Side-chain requirements of a nanobody interface with RidA

A surface built from helices and loops, with nonpolar side chains lying among charged and polar ones, poses a mixed chemical problem: a binder must cover the nonpolar parts while compensating any polar group that it takes out of water. Such a site on the enamine deaminase RidA, from unclassified Acidobacteriota, was examined with a ranked series of nanobody mutants. All structures and effects on binding were computed rather than measured, and may be mistaken.

The target sequence was: MKKTTTLLLLVLVTVAPVAAQKLEKINPPGLSKPASGTYTQIVRAGKLLFIAGQTATNSEGKVVGPGMKEQVDQVFANLLTALKSQGADFSQVVKMTTYVTSISEFRAPDVAAVRARWVGSSPPANTLVQIQQLADPAYKVEIEATAVLP

The starting nanobody sequence was: QWQLVESGGGLVQAGGSLRLSCTASGFTFSEYLMGWYRQTAGNEREWVAFITFVGATFYADSVKGRFTISRDNAKNTVYLQMNSLKPEDTAVYYCAAETAGSEGKLDSKYKYWGQGTPVTVSS

Structure prediction before any mutation:
């Protein structure tokens, strides 16, 4: 009778704990604070920045304009303020979604020139849509953005 | 070659006013975002105010309501009007020119700095 000793190889599978993704919710200086806490200007999830839709509202909470050019400038400046608060600029933006009340106004030559100065030579992915109305009828443009930190 | 030259700094008593100027040459001034920064000894340079191509303005919370940034593209000049000055405003003030869409390099060759103008606010 052969006694076969089966060596049981115990494989220790170590499961490293998956650290919960820390979410940082930030209302940076230089942007108007959201009323009644209904949203946060920035959510940071590790290297990802989610920037709330920026409107043509200055740091005092006043709507600028009334023209599309001035509003586009304010919206991009608000996006840059959000990015710089996190040590970034437009080179880290991977996606924009652009909501306008008039595509023809948004594509006018003077507005296109302002957009080109803001976006630079390495533009992000973008969605452009025309909509009936933004949250305030005085808004002509709103842009949300997602960025990846270095 | 490009140049940014600040002026208008000096000694002023608390509650007083100063107007800083920064004149640019050697680049197309109207195409640049313009800003004012300040630095105290042993500290990092702190942003103060910012003005866009079209004239939208932004301020640090510490100066909001007291300081006003403006630009005159015909004179290639950016200004900082400083009112109700406090001893805490004592610093070297720098003007800076930058483009939007920088390559993510804050101190890169794509951002121009002046040499600074000292401001001292005595109590």
């Amino acid at each position: 009778m052969k006694k076969t000793t089966t060596l049981l190889l115990l494989v220790l599978v170590t499961v490293a704990p998956v650290a919960a993704q820390k979410l940082e919710k930030i209302n940076p200086p230089g942007l108007s604070k959201p009323a009644s806490g209904t949203y946060t200007q920035i959510v940071r999830a590790g290297k990802l920045l989610f920037i709330a839709g920026q409107t043509a509202t200055n740091s005092e909470g006043k709507v600028v304009g009334p023209g599309m050019k001035e509003q586009v400038d304010q919206v991009f400046a608000n996006l840059l303020t959000a990015l710089k608060s996190q040590g970034a600029d437009f080179s880290q933006v991977v996606k924009m979604t652009t909501y306008v009340t008039s595509i023809s106004e948004f594509r006018a030559p003077d507005v296109a020139a302002v957009r080109a100065r803001w976006v630079g030579s390495s533009p992000p992915a973008n969605t452009l849509v025309q909509i009936q109305q933004l949250a305030d009828p005085a808004y002509k443009v709103e842009i949300e953005a997602t960025a990846v930190l270095p | 070659q490009w140049q940014l030259v600040e002026s208008g700094g000096g000694l002023v008593q608390a509650g007083g006013s100063l107007r800083l100027s920064c004149t640019a040459s050697g680049f197309t001034f109207s195409e640049y975002l313009m800003g004012w920064y300040r630095q105290t000894a042993g500290n990092e340079r702190e942003w103060v105010a910012f003005i866009t191509f079209v004239g939208a303005t932004f301020y640090a919370d510490s100066v909001k309501g007291r300081f006003t940034i403006s630009r005159d593209n015909a004179k290639n000049t950016v200004y900082l009007q400083m009112n109700s000055l406090k001893p805490e405003d004592t610093a070297v003030y720098y003007c800076a020119a930058e483009t939007a869409g920088s390559e993510g390099k804050l101190d890169s060759k794509y951002k121009y700095w002046g040499q600074g103008t000292p401001v001292t606010v005595s109590s």

Residues were numbered sequentially along each chain, without an antibody numbering scheme. Each mutant was made from, and compared with, the baseline, meaning the best nanobody up to that point. The starting design had no reliably modelled position on the target.

T52N+F58I, both in CDR2, was predicted to bind worse than the starting design. It exchanged a hydroxyl for an amide and an aromatic ring for a branched aliphatic chain. Neither nanobody could be placed with confidence, so contacts offered no explanation.

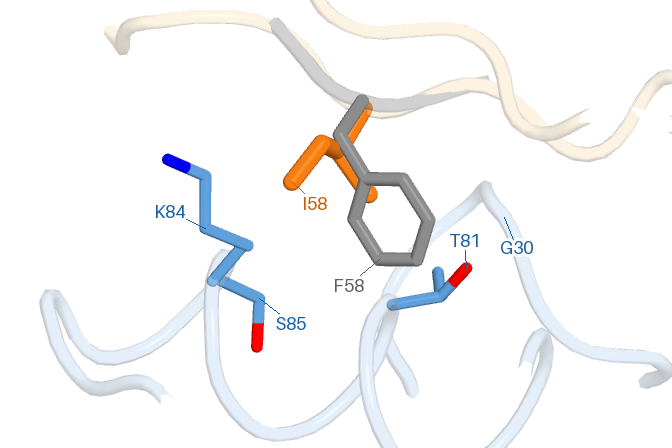
F58I is shown in superposition near target Gly30, Thr81, Lys84 and Ser85, with the old side chain gray, the new one orange and target residues blue. In every panel, a dashed line is a polar contact in that particular model; a bond that most other predictions lack is treated as absent in the text.

F53D+S102L came out behind in the prediction. A CDR2 ring became a short carboxylate, while a small polar residue in CDR3 became hydrophobic. The binding geometry remained uncertain, and the loss could not be assigned to either substitution.

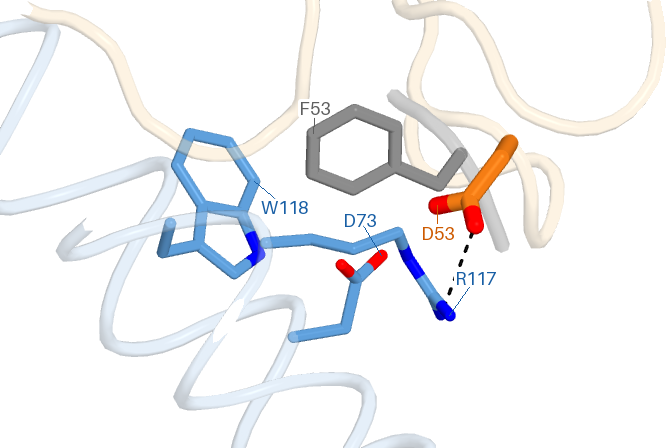
F53D is shown with target Asp73, Arg117 and Trp118.

With F53E alone, predicted binding was reduced. No dependable contacts were available before or after, but the result suggested that position 53 was better served by a nonpolar ring than by a negative charge.

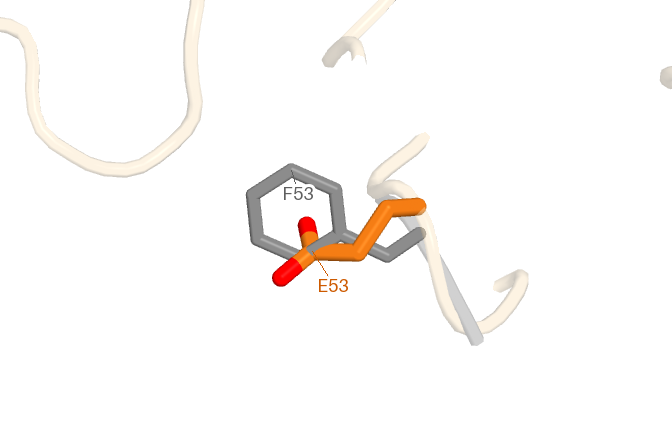
F53E is shown in superposition, with no target residue near enough to be drawn.

S102K+G104L weakened the modelled interaction. The pair added a positive charge and hydrophobic bulk to CDR3 and removed a flexible glycine. Without a trustworthy placement the cause stayed unresolved, and the starting design remained the baseline.

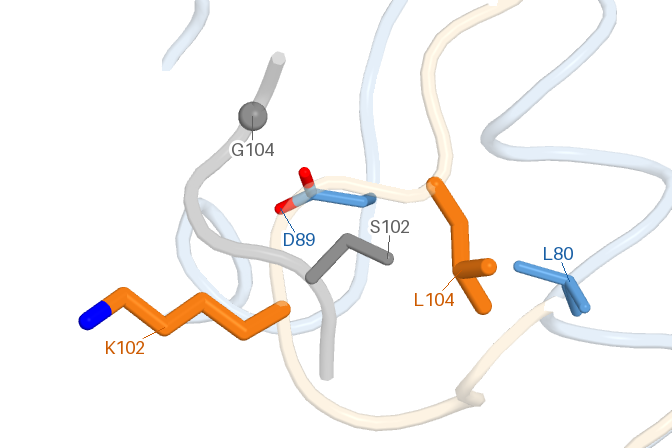
S102K+G104L is shown in superposition with target Leu80 and Asp89.

G101R was predicted to bind better and became the baseline. The nanobody now adopted a defined position, in which Arg101 of CDR3 lay against target Phe90, Val119 and Gly120. Arginine has a long aliphatic stem beneath its charged tip, and it probably supplied packing surface that glycine lacked. Replacing glycine may also have restrained the loop.

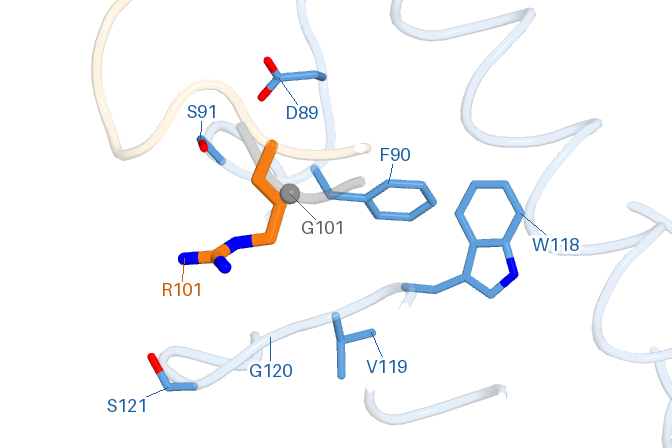
G101R is shown among target Asp89, Phe90, Ser91, Trp118, Val119, Gly120 and Ser121.

F53E+A100Q fell far behind this baseline in the prediction. Binder Phe53 had rested on target Arg117 and Trp118, while binder Ala100 had touched target Phe90 and Trp118 and shared a backbone hydrogen bond with Phe90. The mutant could no longer be placed reliably. Both substitutions put polar groups where nonpolar ones had met aromatic surface, a plausible cost, although their shares were not separated.

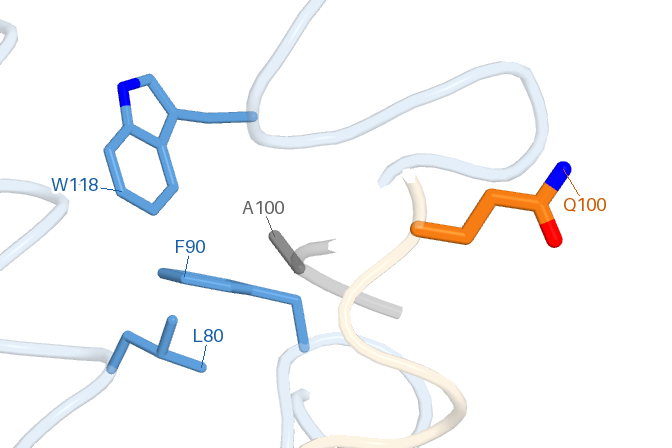
A100Q is shown in superposition beside target Leu80, Phe90 and Trp118.

G104Q was predicted to bind worse. The backbone of binder Gly104 had formed a hydrogen bond with target Ser91, whereas the glutamine mutant had no well-defined binding mode. Glycine permits backbone angles that other residues disfavor, and this part of CDR3 may have needed that freedom.

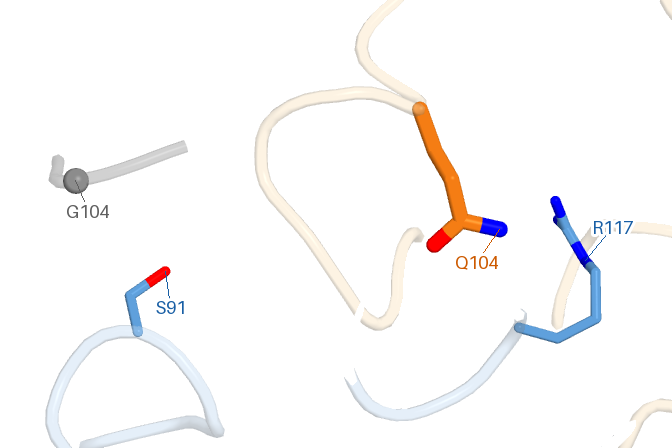
G104Q is shown in superposition beside target Ser91 and Arg117.

A100P strengthened the modelled interaction and was carried forward with G101R. Like alanine, Pro100 lay against target Phe90 and Trp118 and kept the main-chain hydrogen bond with Phe90, so the contacts did not explain the gain. Because the proline ring restricts its own backbone, one possibility was that it held CDR3 closer to the bound conformation.

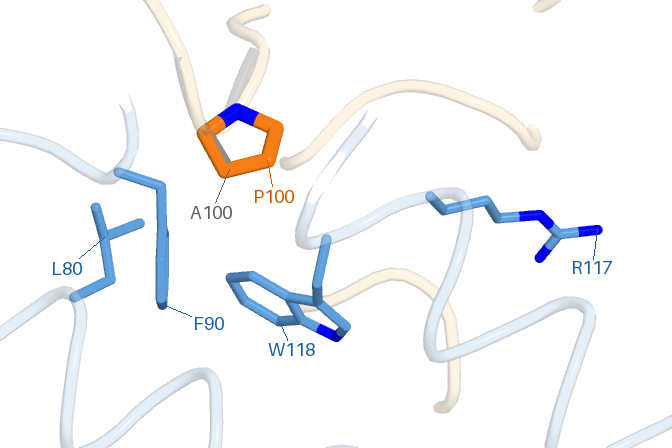
A100P is shown with target Leu80, Phe90, Arg117 and Trp118.

F53M greatly reduced predicted binding. The packing of binder Phe53 against target Arg117 and Trp118 gave way to an uncertain placement of the whole nanobody. Methionine is nonpolar but flexible, so hydrophobicity alone appeared insufficient. A flat aromatic ring can associate with both a guanidinium group and an indole, which may have suited these neighbors.

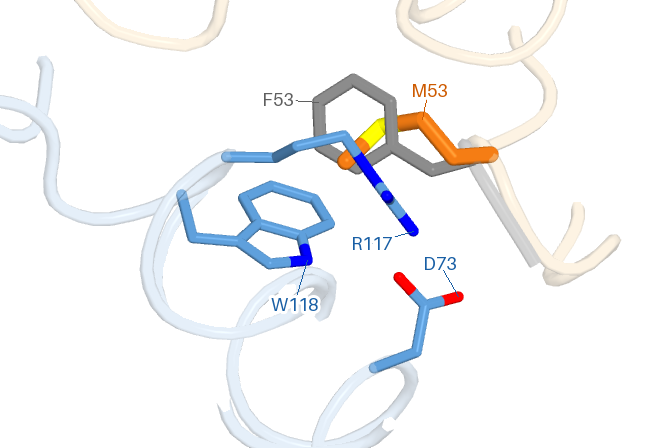
F53M is shown beside target Asp73, Arg117 and Trp118.

The F50V mutant came out behind in the prediction. Binder Phe50, in CDR2, had only grazed target Leu80, and valine made no persistent target contact. So marginal a contact hardly accounted for the result, and the ring may also have supported neighboring nanobody residues.

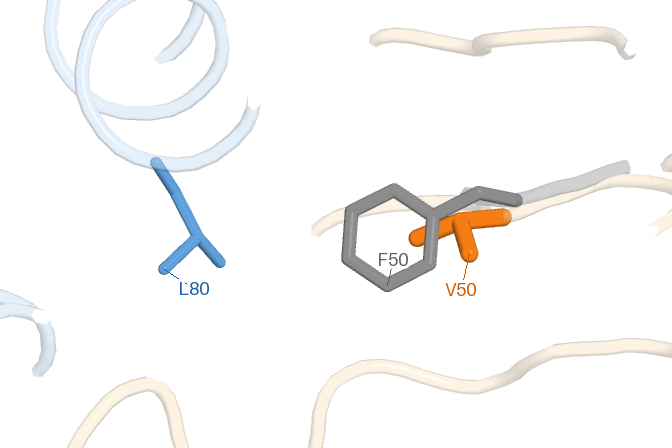
F50V is shown with target Leu80.

F53N was predicted to bind far worse. With a small amide replacing the ring that had covered target Arg117 and Trp118, no convincing complex was obtained. Asparagine is neutral, so the losses with acidic residues here were probably not a matter of charge alone.

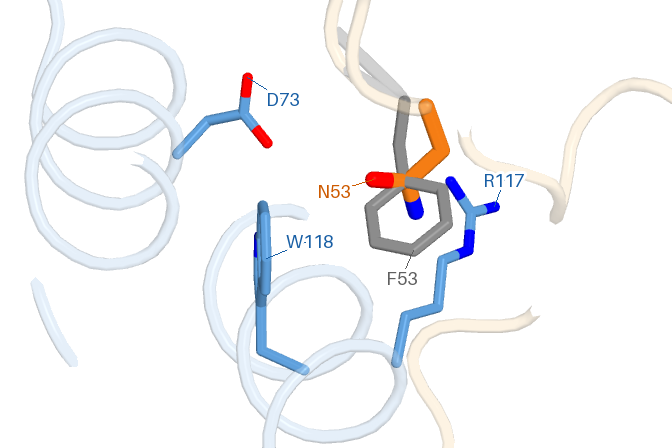
F53N is shown in superposition near target Asp73, Arg117 and Trp118.

With L33F, the modelled interaction became much weaker. Leu33 in CDR1 had been in contact with target Trp118, and the mutant lacked a settled orientation. Both side chains are hydrophobic, which pointed to shape: the larger, rigid ring may not have fitted the space beside the tryptophan.

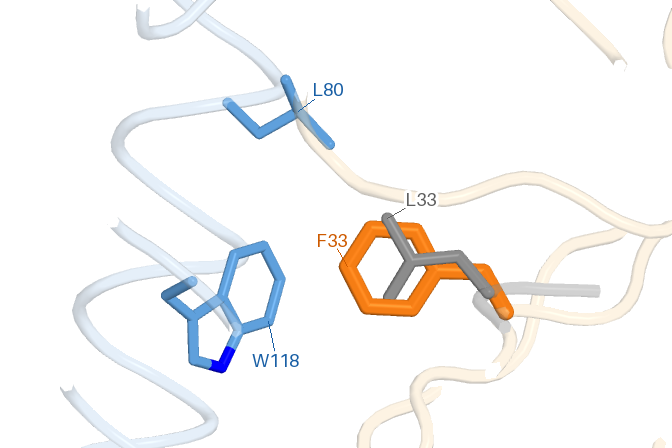
L33F is shown with target Leu80 and Trp118.

F53Y+E98I came out far behind in the prediction. In the baseline, binder Phe53 met target Arg117 and Trp118, and Glu98 of CDR3 formed a salt bridge with target Lys84. The mutant's contacts could not be assigned. Isoleucine cannot pair with a charge, and tyrosine adds a hydroxyl that is costly to bury without a partner. Either could have been responsible, so tolerance of tyrosine remained an open question.

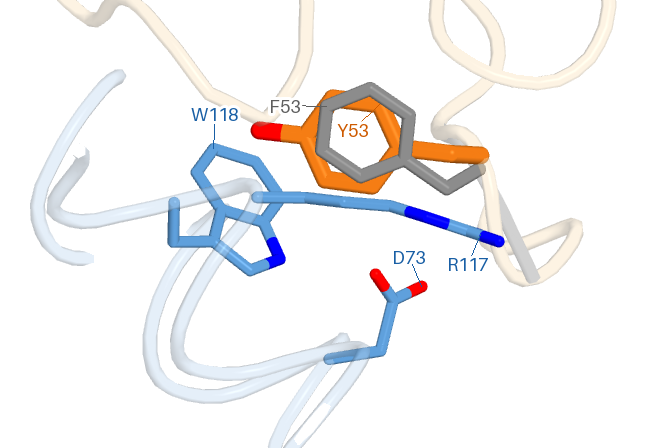
F53Y is shown in superposition with target Asp73, Arg117 and Trp118.

T52H sharply reduced predicted binding. Binder Thr52 had formed a hydrogen bond with target Asp73 while touching target Trp118, but the histidine mutant had no dependable placement. Threonine offers a hydroxyl and a methyl group in a small volume, well suited to a position between an acid and an aromatic ring. An imidazole was probably too bulky there.

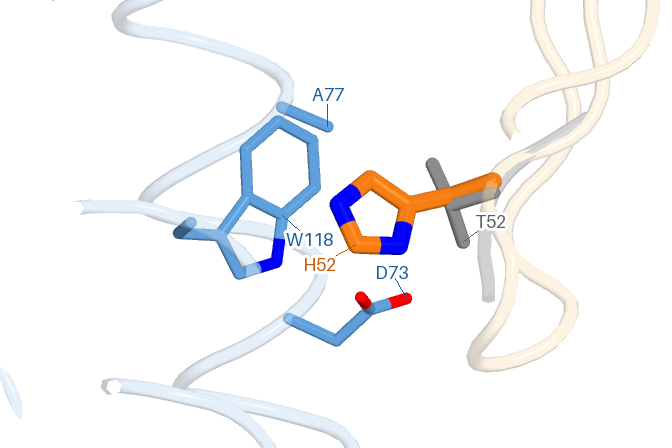
T52H is shown in superposition beside target Asp73, Ala77 and Trp118.

S30G+F58N was predicted to bind far better, and both substitutions entered the baseline. Binder Phe58 had simply leaned on target Ala77. Asn58 instead lay against target Ser59 and formed hydrogen bonds with its backbone and with target Gln74, Asn78 and Thr81. An amide both donates and accepts hydrogen bonds, which apparently suited this polar patch. In CDR1, Ser30 had only brushed target Arg117, whereas Gly30 bonded to it through the backbone.

Contacts also shifted elsewhere. Binder Trp47 gained packing against target Gly30 and Thr81, and binder Phe50 against target Ala77, while binder Val54 left target Lys69 and Glu70. This comparison alone could not divide the gain between the substitutions.

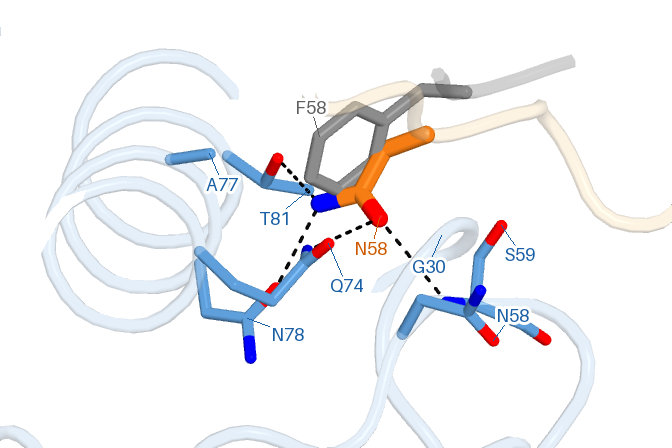
F58N is shown among target Gly30, Asn58, Ser59, Gln74, Ala77, Asn78 and Thr81.

F53L made the modelled interaction much weaker. Leucine still reached target Arg117 but lost the contact that phenylalanine had made with target Trp118, and the hydrogen bond from binder Gly30 to Arg117 disappeared. As with methionine, an aliphatic chain seemed unable to stand in for a ring that spanned both target residues.

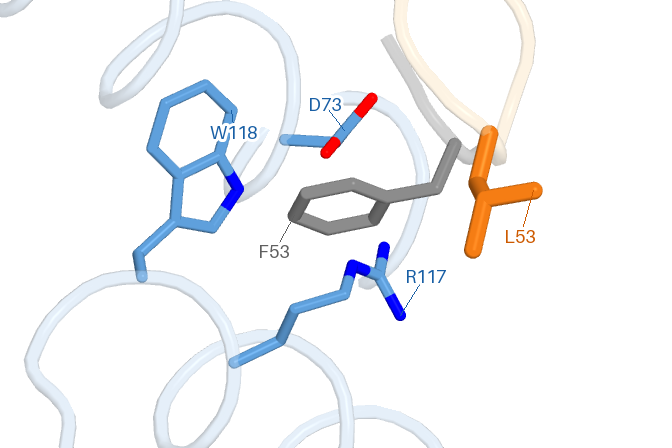
F53L is shown with target Asp73, Arg117 and Trp118.

For E98P, predicted binding was greatly reduced. The salt bridge to target Lys84 was lost, and proline made no lasting contact in its place. Binder Thr99 gained a backbone hydrogen bond to that lysine, and binder Ser102 a hydrogen bond to target Ser91. However, the backbones of binder Gly30, Ala56 and Glu103 lost their bonds to target Arg117, Asp73 and Ser91, respectively. The result was consistent with a need for the carboxylate, although proline may also have distorted CDR3.

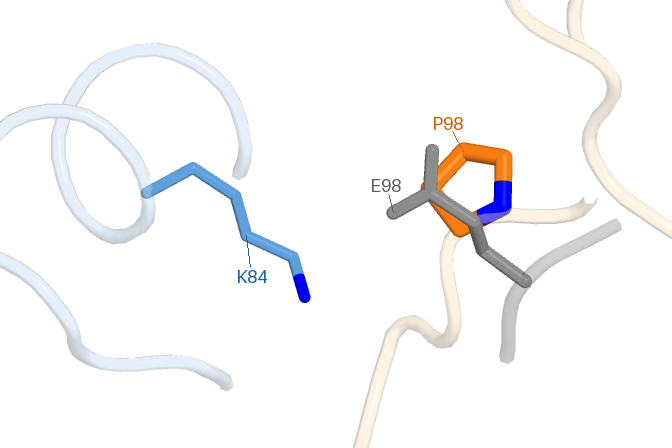
E98P is shown with target Lys84.

N58F was predicted to bind far worse. The hydrogen bonds of binder Asn58 were replaced by packing against target Ala77. Binder Val54 returned to target Lys69 and Glu70, and binder Pro100 gained packing with target Phe90, but binder Trp47 left target Gly30 and Thr81, and binder Gly30 lost its bond to target Arg117. Since S30G was retained, this mutant isolated a large contribution from Asn58 and suggested that the CDR1 bond depended on it.

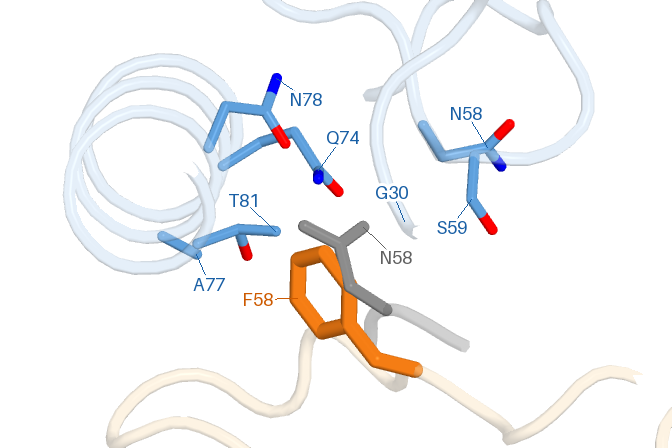
N58F is shown among target Gly30, Asn58, Ser59, Gln74, Ala77, Asn78 and Thr81.

The best design overall was S30G+F58N+A100P+G101R, which had a confidently modelled interface and was predicted to bind far better than the starting nanobody.

Its sequence was: QWQLVESGGGLVQAGGSLRLSCTASGFTFGEYLMGWYRQTAGNEREWVAFITFVGATNYADSVKGRFTISRDNAKNTVYLQMNSLKPEDTAVYYCAAETPRSEGKLDSKYKYWGQGTPVTVSS

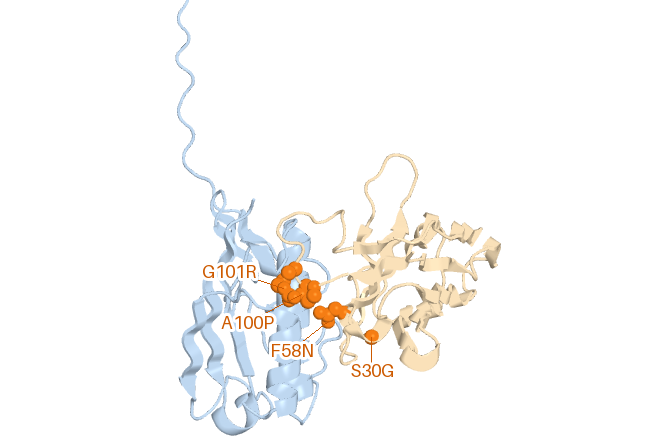
The whole final complex is shown with the target pale blue, the binder pale orange and the side chains that differ from the start as orange spheres.

Taken together, the predictions favored a binder that fitted closely around target Trp118. This called for leucine at binder position 33, phenylalanine at 53 to span target Arg117 and Trp118, and a compact threonine at 52 that also bonded to target Asp73. In CDR3, proline was favored at 100 and arginine at 101. In the best design, that arginine lay along target Phe90, Val119 and Gly120 and formed hydrogen bonds with the backbone of target Arg117 and Trp118.

At the polar parts of the site, the predictions favored matched partners: asparagine at binder position 58 for target Ser59, Gln74, Asn78 and Thr81, and glutamate at 98 for target Lys84. Binder Phe50 and Gly104 were preferred to the single alternative tested at each, while the separate value of binder Gly30 was not established. The changes predicted to be most worth avoiding were nonaromatic residues at 53, added bulk at 33 or 52, a hydrophobic ring at 58, and replacement of the acid at 98 with proline.